User: The target is the SMODS-associated and fused to various effectors domain-containing protein from Ligilactobacillus, possibly a single domain of it.

Target sequence: MERLKLGGVAGRHEIPEVVGFVLDKVEDPGNINKITADVIASLDKQDLSQGLDLYVTGLTSVTVAVIKYCFDNHIPLTCFHFDVITKTYIPQVVL

Starting nanobody, numbered sequentially along the chain: QVQLQESGGGLVQAGGSLRLSCAASGNLASLGWVGWYRQAPGKEREFVAAIDNGGSAYYADSVKGRFTISRDNAKNTVYLQMNSLKPEDTAVYYCASVQFKYWGQGTQVTVSS

A model of the two together, with the target as the first chain:
């Protein structure tokens, strides 16, 4: 079984590697509590039994919420960061 | 193996308050995040609130300002204080660990107008 692959926040650019996004949109970037609650609600619906590959897109606050969720709940996590020079996603093993 | 058991539900008039308890049979701290969820008849289960090991709490918009989640690791218990209750809060309330690995049987909350 492969790890679930999700982008952070949906946007204009497709990420062929992912099967979905943690959040479809963020209406108020300053509402950190709502962003965190929405991330929890989203990830609670996913099968994370094999861990998560997060393709970092959108707001840093979404990424932070995902990291904290995975850390506190013992879920293996690798973050993938887009490198504009090479045009590839670079892995960062977090958990 | 950890079991979670909800209690404290009941019938209350609109504007009233209830306190739900979620007792863990094992070490609560080992569960990570614990949340409260609710399901009304004919509706999908919805997220209500969650609390992490450090005590930080997060709420759905529909309950923010009215509900307070807390945890007492010494008593292996998570609480949901529900104030200013509305008829739309009527549901079966469940506590659950992340990914619903452990979850309880639920406690009924009914808010009469």
């Amino acid at each position: 079984m492969e790890r679930l692959k999700l982008g952070g926040v949906a946007g204009r650019h497709e990420i062929p590697e992912v099967v979905g996004f943690v959040l479809d949109k963020v209406e108020d970037p300053g509402n950190i509590n709502k962003i965190t609650a929405d991330v929890i609600a989203s990830l609670d619906k996913q099968d994370l039994s094999q861990g998560l590959d997060l393709y970092v897109t959108g707001l840093t606050s979404v990424t932070v919420a995902v990291i904290k969720y995975c850390f506190d709940n013992h879920i293996p996590l690798t973050c993938f960061h887009f490198d504009v020079i090479t045009k590839t996603y670079i892995p960062q093993v977090v958990l | 193996q950890v079991q979670l058991q909800e209690s404290g539900g009941g019938l209350v008039q609109a504007g009233g308050s209830l306190r739900l308890s979620c007792a863990a049979s094992g070490n609560l701290a080992s569960l990570g995040w614990v949340g409260w969820y609710r399901q009304a008849p004919g509706k999908e289960r919805e997220f209500v609130a969650a609390i992490d090991n450090g005590g930080s709490a997060y709420y759905a918009d529909s309950v923010k300002g009215r509900f307070t989640i807390s945890r007492d690791n010494a008593k292996n218990t998570v609480y949901l204080q529900m104030n200013s209750l509305k008829p739309e809060d009527t549901a079966v309330y469940y506590c659950a660990s992340v990914q619903f690995k452990y979850w309880g049987q639920g406690t009924q909350v009914t808010v009469s107008s």

Expert: All structures and binding effects here are computed predictions, not experimental results.

User: The binder's Asp52, in CDR2, forms a salt bridge with the target's Lys68 and lies near its Asp72. If Asp52→Glu is made, does binding suffer?

Expert: Yes, binding is predicted to suffer, and the variant has no reliable pose. The charge is unchanged, so the extra length may misplace it between the attractive Lys68 and the repulsive Asp72.

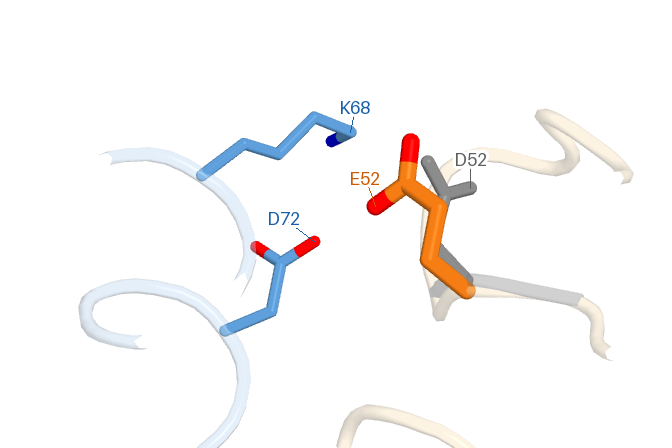
Asp52→Glu overlaid on the parent pose by Lys68 and Asp72, with the old side chain gray, the new one orange and target residues blue. The close-ups each come from a single predicted structure, whose polar contacts are dashed; a bond that most other predictions lack is treated as absent in the text.

User: Gln99, in CDR3, hydrogen-bonds to the target's Tyr69 and the backbone of Leu43 and Leu48, and rests against Leu48. Does Gln99→Asn bind more tightly or more loosely?

Expert: More loosely, the model says, with no dependable placement. The shorter side chain probably cannot deliver its amide to those partners.

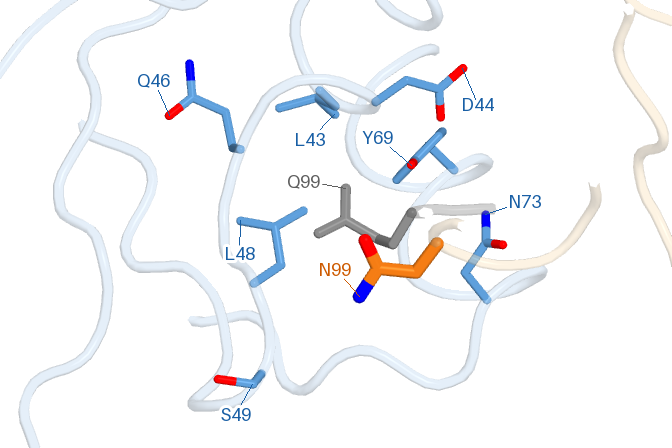
Gln99→Asn with the target's Leu43, Leu48 and Tyr69.

User: Tyr58, in CDR2, lies against the target's Thr36 and Ile40. Determine whether binding rises after Tyr58→Gln.

Expert: No, predicted binding falls, and the pose is uncertain. Flexible glutamine likely makes a poor replacement for a broad phenol ring against this helix.

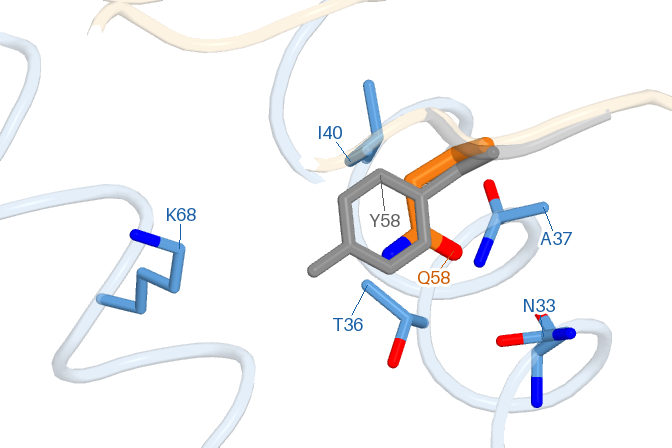
Tyr58→Gln overlaid on the parent pose near the target's Thr36 and Ile40.

User: Phe100, in CDR3, only grazes the target's Asp44. How does Phe100→Trp affect the bound state?

Expert: The modelled bound state is essentially unaltered. Tryptophan finds no lasting contact, so its larger ring seems to add nothing. The starting design remains the parent sequence.

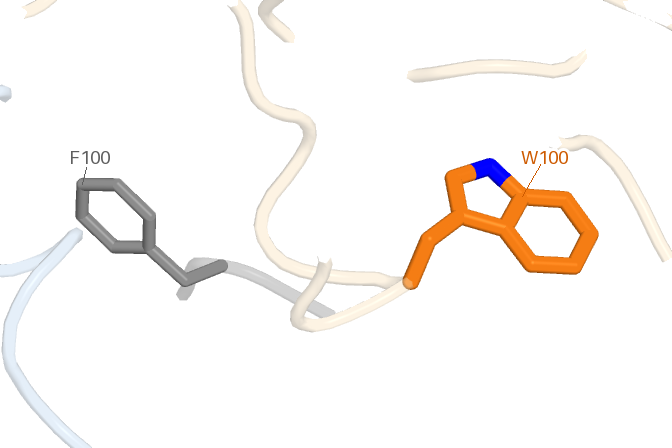
Phe100→Trp with the old binder overlaid on the new pose and no target residue close enough to draw.

User: Trp33, in CDR1, touches the target's Ile40, Lys68, Tyr69, Asp72 and Asn73, with a hydrogen bond to Asp72 and a backbone one to Asn73. Does Trp33→Leu push affinity up or down?

Expert: Up, and predicted affinity rises a long way. Leucine keeps only Ile40, Tyr69 and the backbone bond to Asn73. The binder's Val98 trades Tyr69 and Asn73 for Asp44, its Gln99 gains packing on Tyr69 and Ile75, and its Phe47 leaves Ala37. A smaller hydrophobic residue may let CDR3 settle better, despite making fewer contacts itself. This variant becomes the parent sequence.

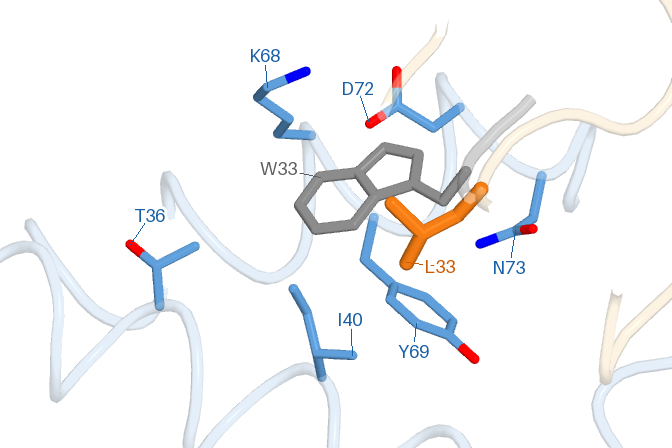
Trp33→Leu among the target's Ile40, Lys68, Tyr69, Asp72 and Asn73.

User: In this parent sequence, Phe100 rests on the target's Asn73 and His74. Does binding suffer with Phe100→Ser?

Expert: Yes, it is expected to suffer badly, and no clear pose emerges. Serine is probably too small to cover the surface the ring now occupies.

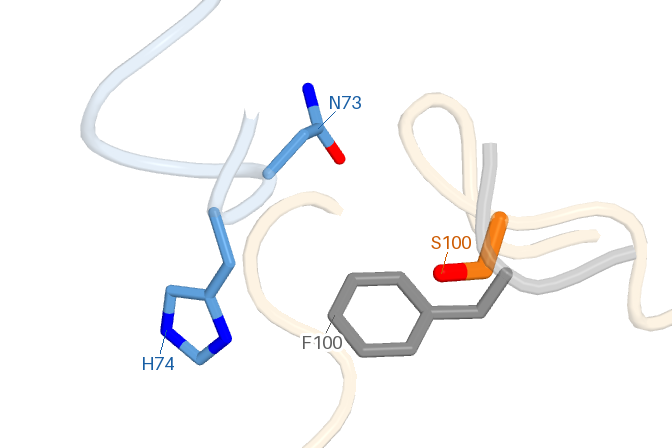
Phe100→Ser overlaid on the parent pose beside the target's Asn73 and His74.

User: With Phe100→Asn at that same contact, is binding tighter or looser?

Expert: Far looser in the prediction, again without a trustworthy pose. An amide could offer hydrogen bonds, but this spot appears to prefer a ring's broad face.

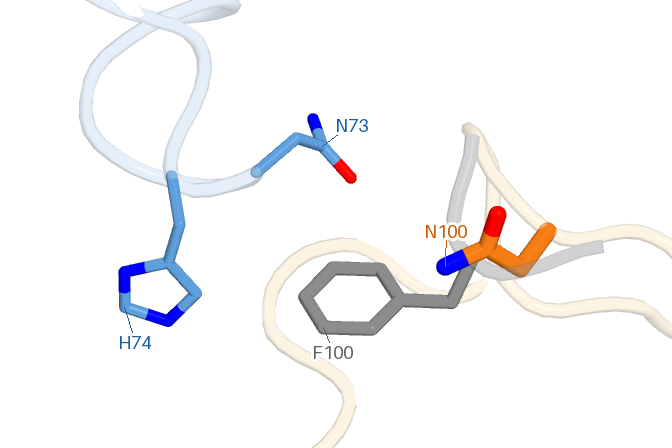
Phe100→Asn beside the target's Asn73 and His74.

User: Tyr58 now contacts the target's Thr36, Ala37 and Ile40. Determine whether binding rises after Tyr58→Phe.

Expert: No, computed binding falls steeply, and the placement is unresolved. Together with the glutamine result, this suggests that both ring and hydroxyl matter, although no hydrogen bond in the parent explains the hydroxyl's role.

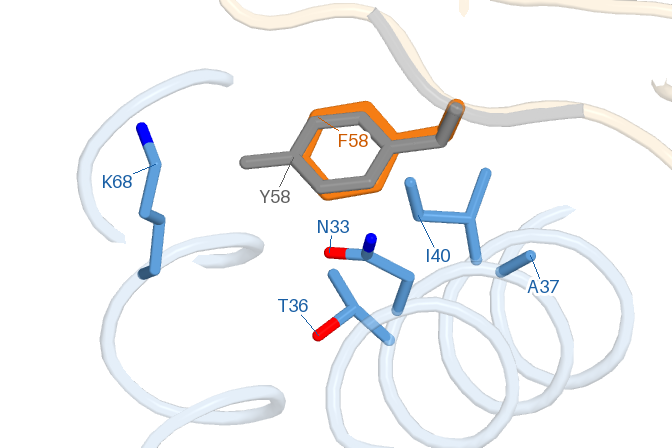
Tyr58→Phe overlaid on the parent pose near the target's Thr36, Ala37 and Ile40.

User: Leu31, in CDR1, just brushes the target's Asn73. What is the impact of Leu31→Val on the bound state?

Expert: It is predicted to be strongly destabilised, with no settled pose. So faint a contact does not explain this; valine's branching near the backbone might disturb the loop.

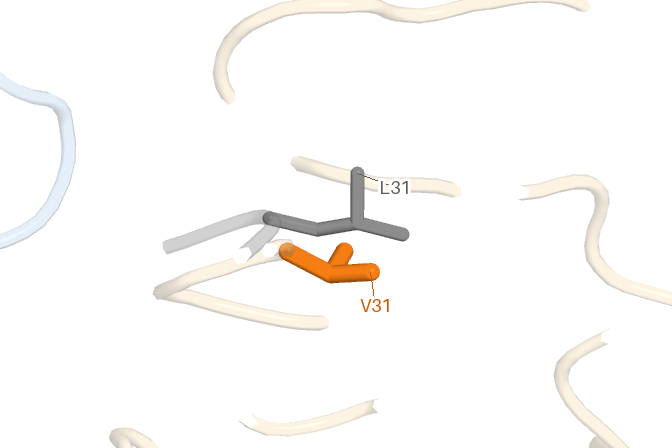
Leu31→Val, with no target residue near enough to show.

User: Leu33 sits against the target's Ile40 and Tyr69, with its backbone bonded to Asn73. Which way does Leu33→Lys push affinity?

Expert: Sharply down, by the model's estimate, and the pose is unreliable. Although the target's Asp72 is nearby, a charge is probably costly to bury on this hydrophobic patch.

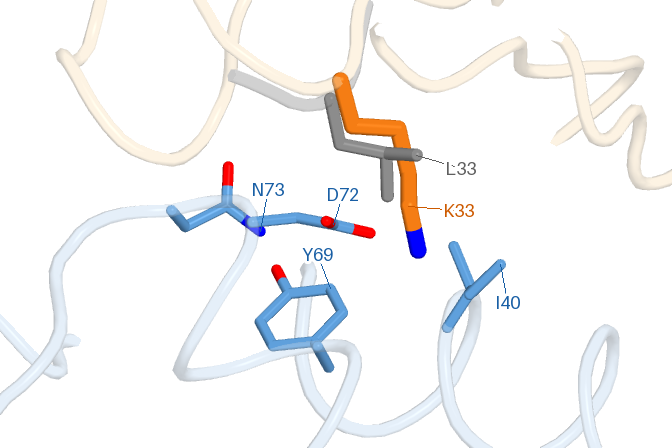
Leu33→Lys overlaid on the parent pose by the target's Ile40, Tyr69 and Asp72.

User: Gln99 now hydrogen-bonds to the target's Tyr69 and the backbone of Leu43 and Gln46, while touching Leu48, Tyr69, Asn73 and Ile75. If Gln99→Ile is made, does binding suffer?

Expert: Yes, predicted binding suffers heavily, with no convincing pose. Isoleucine might suit the hydrophobic neighbours, but its side chain cannot make those hydrogen bonds, which likely anchor CDR3.

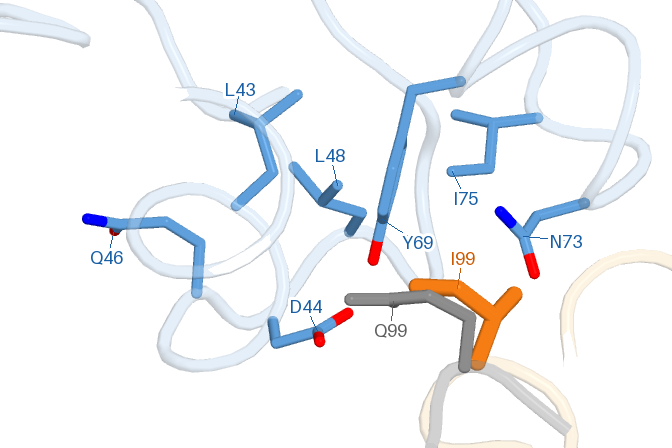
Gln99→Ile among the target's Leu43, Gln46, Leu48, Tyr69 and Ile75.

User: Given those same contacts, does Gln99→Asn bind more tightly or more loosely than this parent sequence?

Expert: Much more loosely, as modelled, and its position is again uncertain. The site seems to require glutamine's reach as well as its amide.

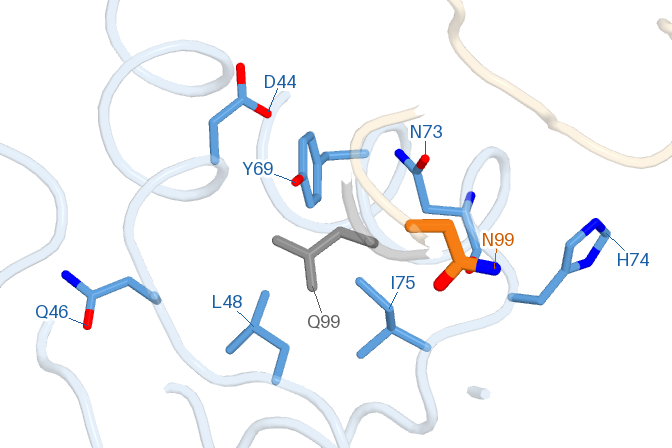
Gln99→Asn near the target's Gln46, Leu48, Tyr69 and Ile75.

User: Return to Leu33, on the target's Ile40 and Tyr69. Determine whether binding rises after Leu33→Glu.

Expert: No, it is predicted to fall drastically, leaving no credible pose. Neither charge suits this patch, it seems, and the target's Asp72 may also repel glutamate.

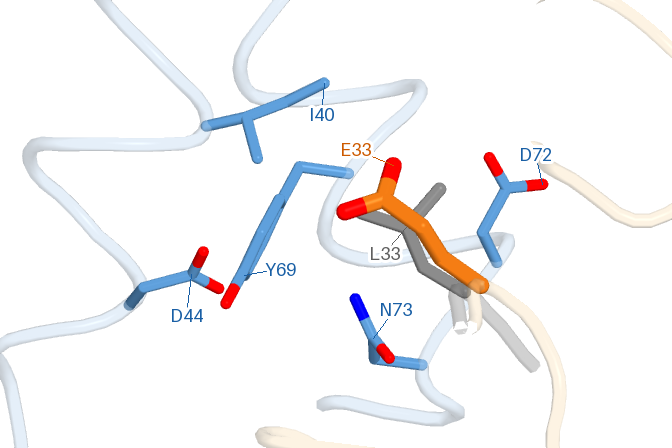
Leu33→Glu overlaid on the parent pose by the target's Ile40, Tyr69 and Asp72.

User: Gly32, in CDR1, makes only marginal contact with the target's Asp72 and Asn73. How would you characterise the effect of Gly32→Ala on the bound state?

Expert: The computed bound state is stabilised. Alanine packs against Asp72, while the binder's Tyr58 meets the target's Asn33 and its Ala57 forms a backbone hydrogen bond to that residue. The methyl group plausibly fills a small gap and steadies the loop. This is the new parent sequence.

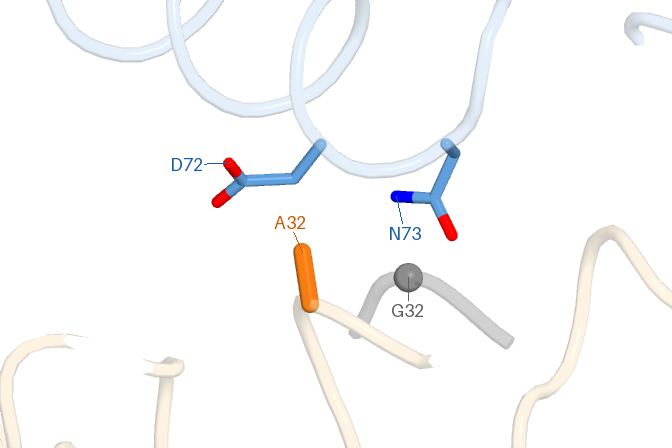
Gly32→Ala beside the target's Asp72 and Asn73.

User: With Ala32 resting on the target's Asp72, does Ala32→Val move affinity up or down?

Expert: Down, according to the prediction. Valine still touches Asp72 but gains no new partner, so there may be comfortable room for only a methyl group.

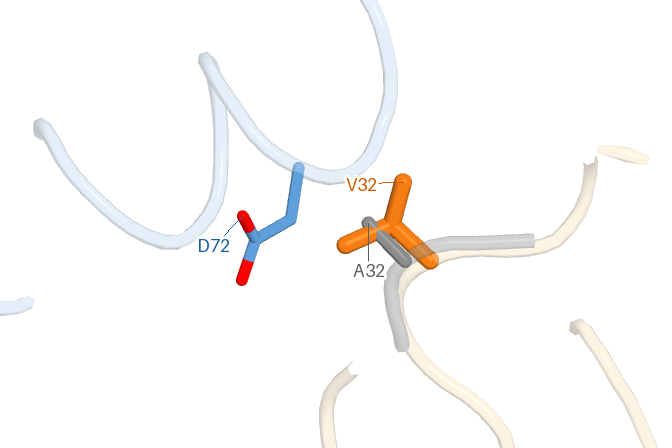
Ala32→Val beside the target's Asp72.

User: Asp52 still pairs with the target's Lys68, close to Asp72. Would binding suffer with Asp52→Asn?

Expert: Yes, severely in the model, which finds no firm pose. Asparagine removes the repulsion from Asp72 but also the salt bridge. Given the glutamate result, both charge and short length appear necessary.

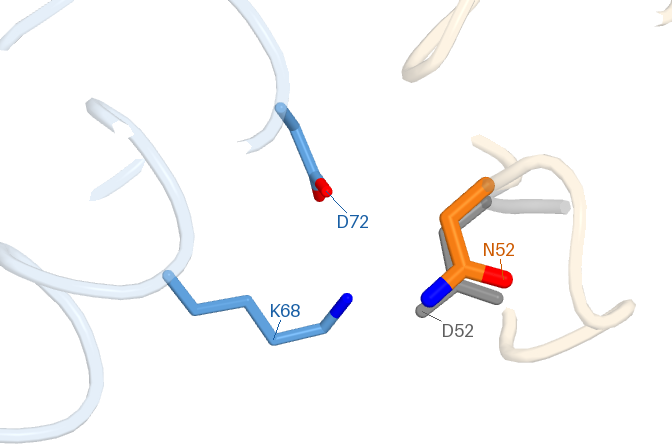
Asp52→Asn overlaid on the parent pose by the target's Lys68 and Asp72.

User: Leu33 continues to contact the target's Ile40 and Tyr69. Is the Leu33→Arg variant a tighter or looser binder?

Expert: It is predicted to be far looser. Arginine keeps both contacts and adds packing and a salt bridge with Asp72, while the binder's Tyr58 loses the target's Asn33. The new ion pair apparently cannot repay the cost of placing a charge here.

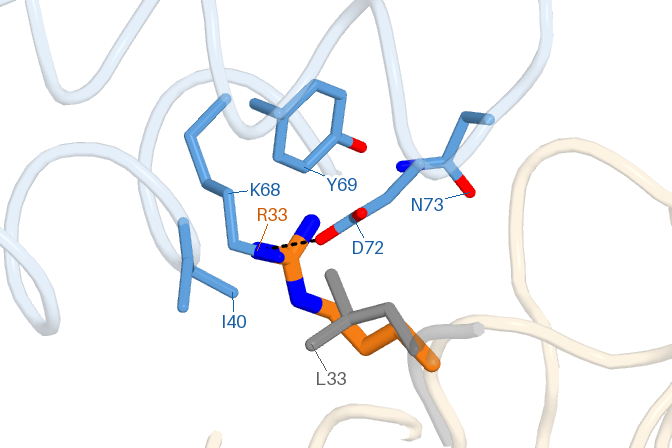
Leu33→Arg among the target's Ile40, Tyr69 and Asp72.

User: Val98, in CDR3, lies against the target's Asp44. Determine whether binding rises after Val98→Pro.

Expert: Yes, predicted binding rises. Proline touches the same Asp44, so the contacts do not explain the gain; its ring may hold the backbone in a shape that presents Gln99 and Phe100 well. The substitution joins the parent sequence.

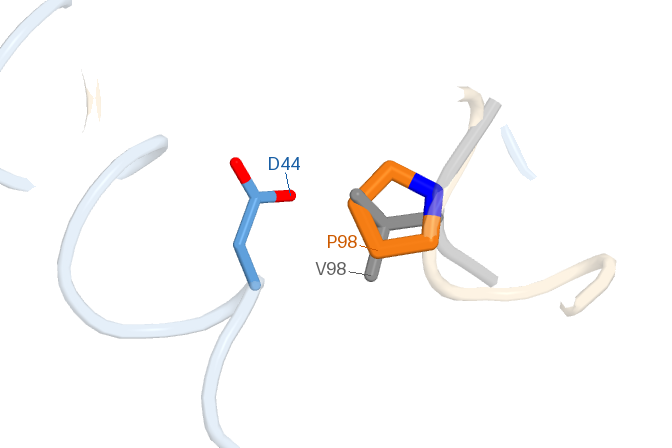
Val98→Pro beside the target's Asp44.

User: Tyr59, in CDR2, scarcely reaches the target's Ala37. What does Tyr59→His do to the bound state?

Expert: The predicted bound state stays about the same. Histidine is equally distant, suggesting a peripheral position, and the parent sequence keeps tyrosine.

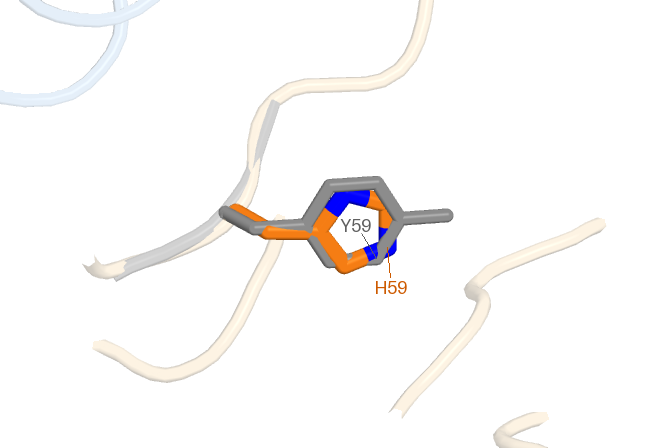
Tyr59→His, with no target residue within drawing range.

User: Which design is best overall, and what does this target want from a binder?

Expert: The best carries Gly32→Ala, Trp33→Leu and Val98→Pro. It is predicted to bind far better than the starting design, with a confidently modelled interface.

Its sequence is: QVQLQESGGGLVQAGGSLRLSCAASGNLASLALVGWYRQAPGKEREFVAAIDNGGSAYYADSVKGRFTISRDNAKNTVYLQMNSLKPEDTAVYYCASPQFKYWGQGTQVTVSS

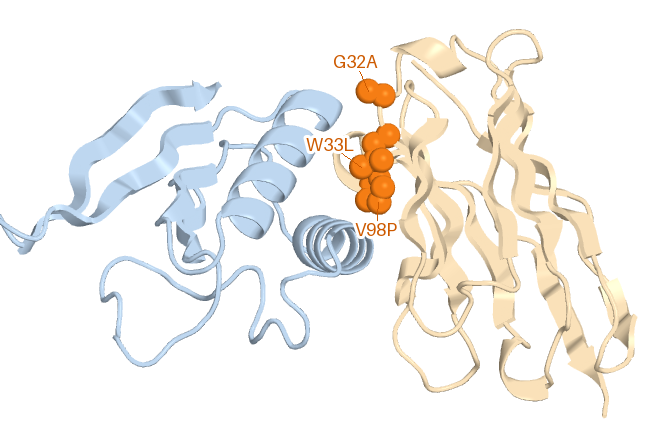
The final complex, with the target pale blue, the binder pale orange and side chains that differ from the start as orange spheres.

The predictions favor a medium-sized hydrophobic residue at binder position 33, leucine against the target's Ile40 and Tyr69, with a small alanine at 32 against Asp72. In CDR3, they favor proline at 98, glutamine at 99 to reach the target's backbone and Tyr69, and an aromatic ring at 100 over Asn73 and His74. In CDR2, they favor aspartate at 52 for Lys68 and tyrosine at 58 along Thr36, Ala37 and Ile40.

The binder's Tyr37 hydrogen-bonds to Asp44, its Phe47 and Ala50 touch Ile40, and its Asp61 pairs with Lys34, but these positions are untested. Position 59 tolerates histidine.

The predictions argue against charge or tryptophan's bulk at 33, valine at 31 or 32, small polar residues at 100, and even conservative substitutions at 52, 58 and 99.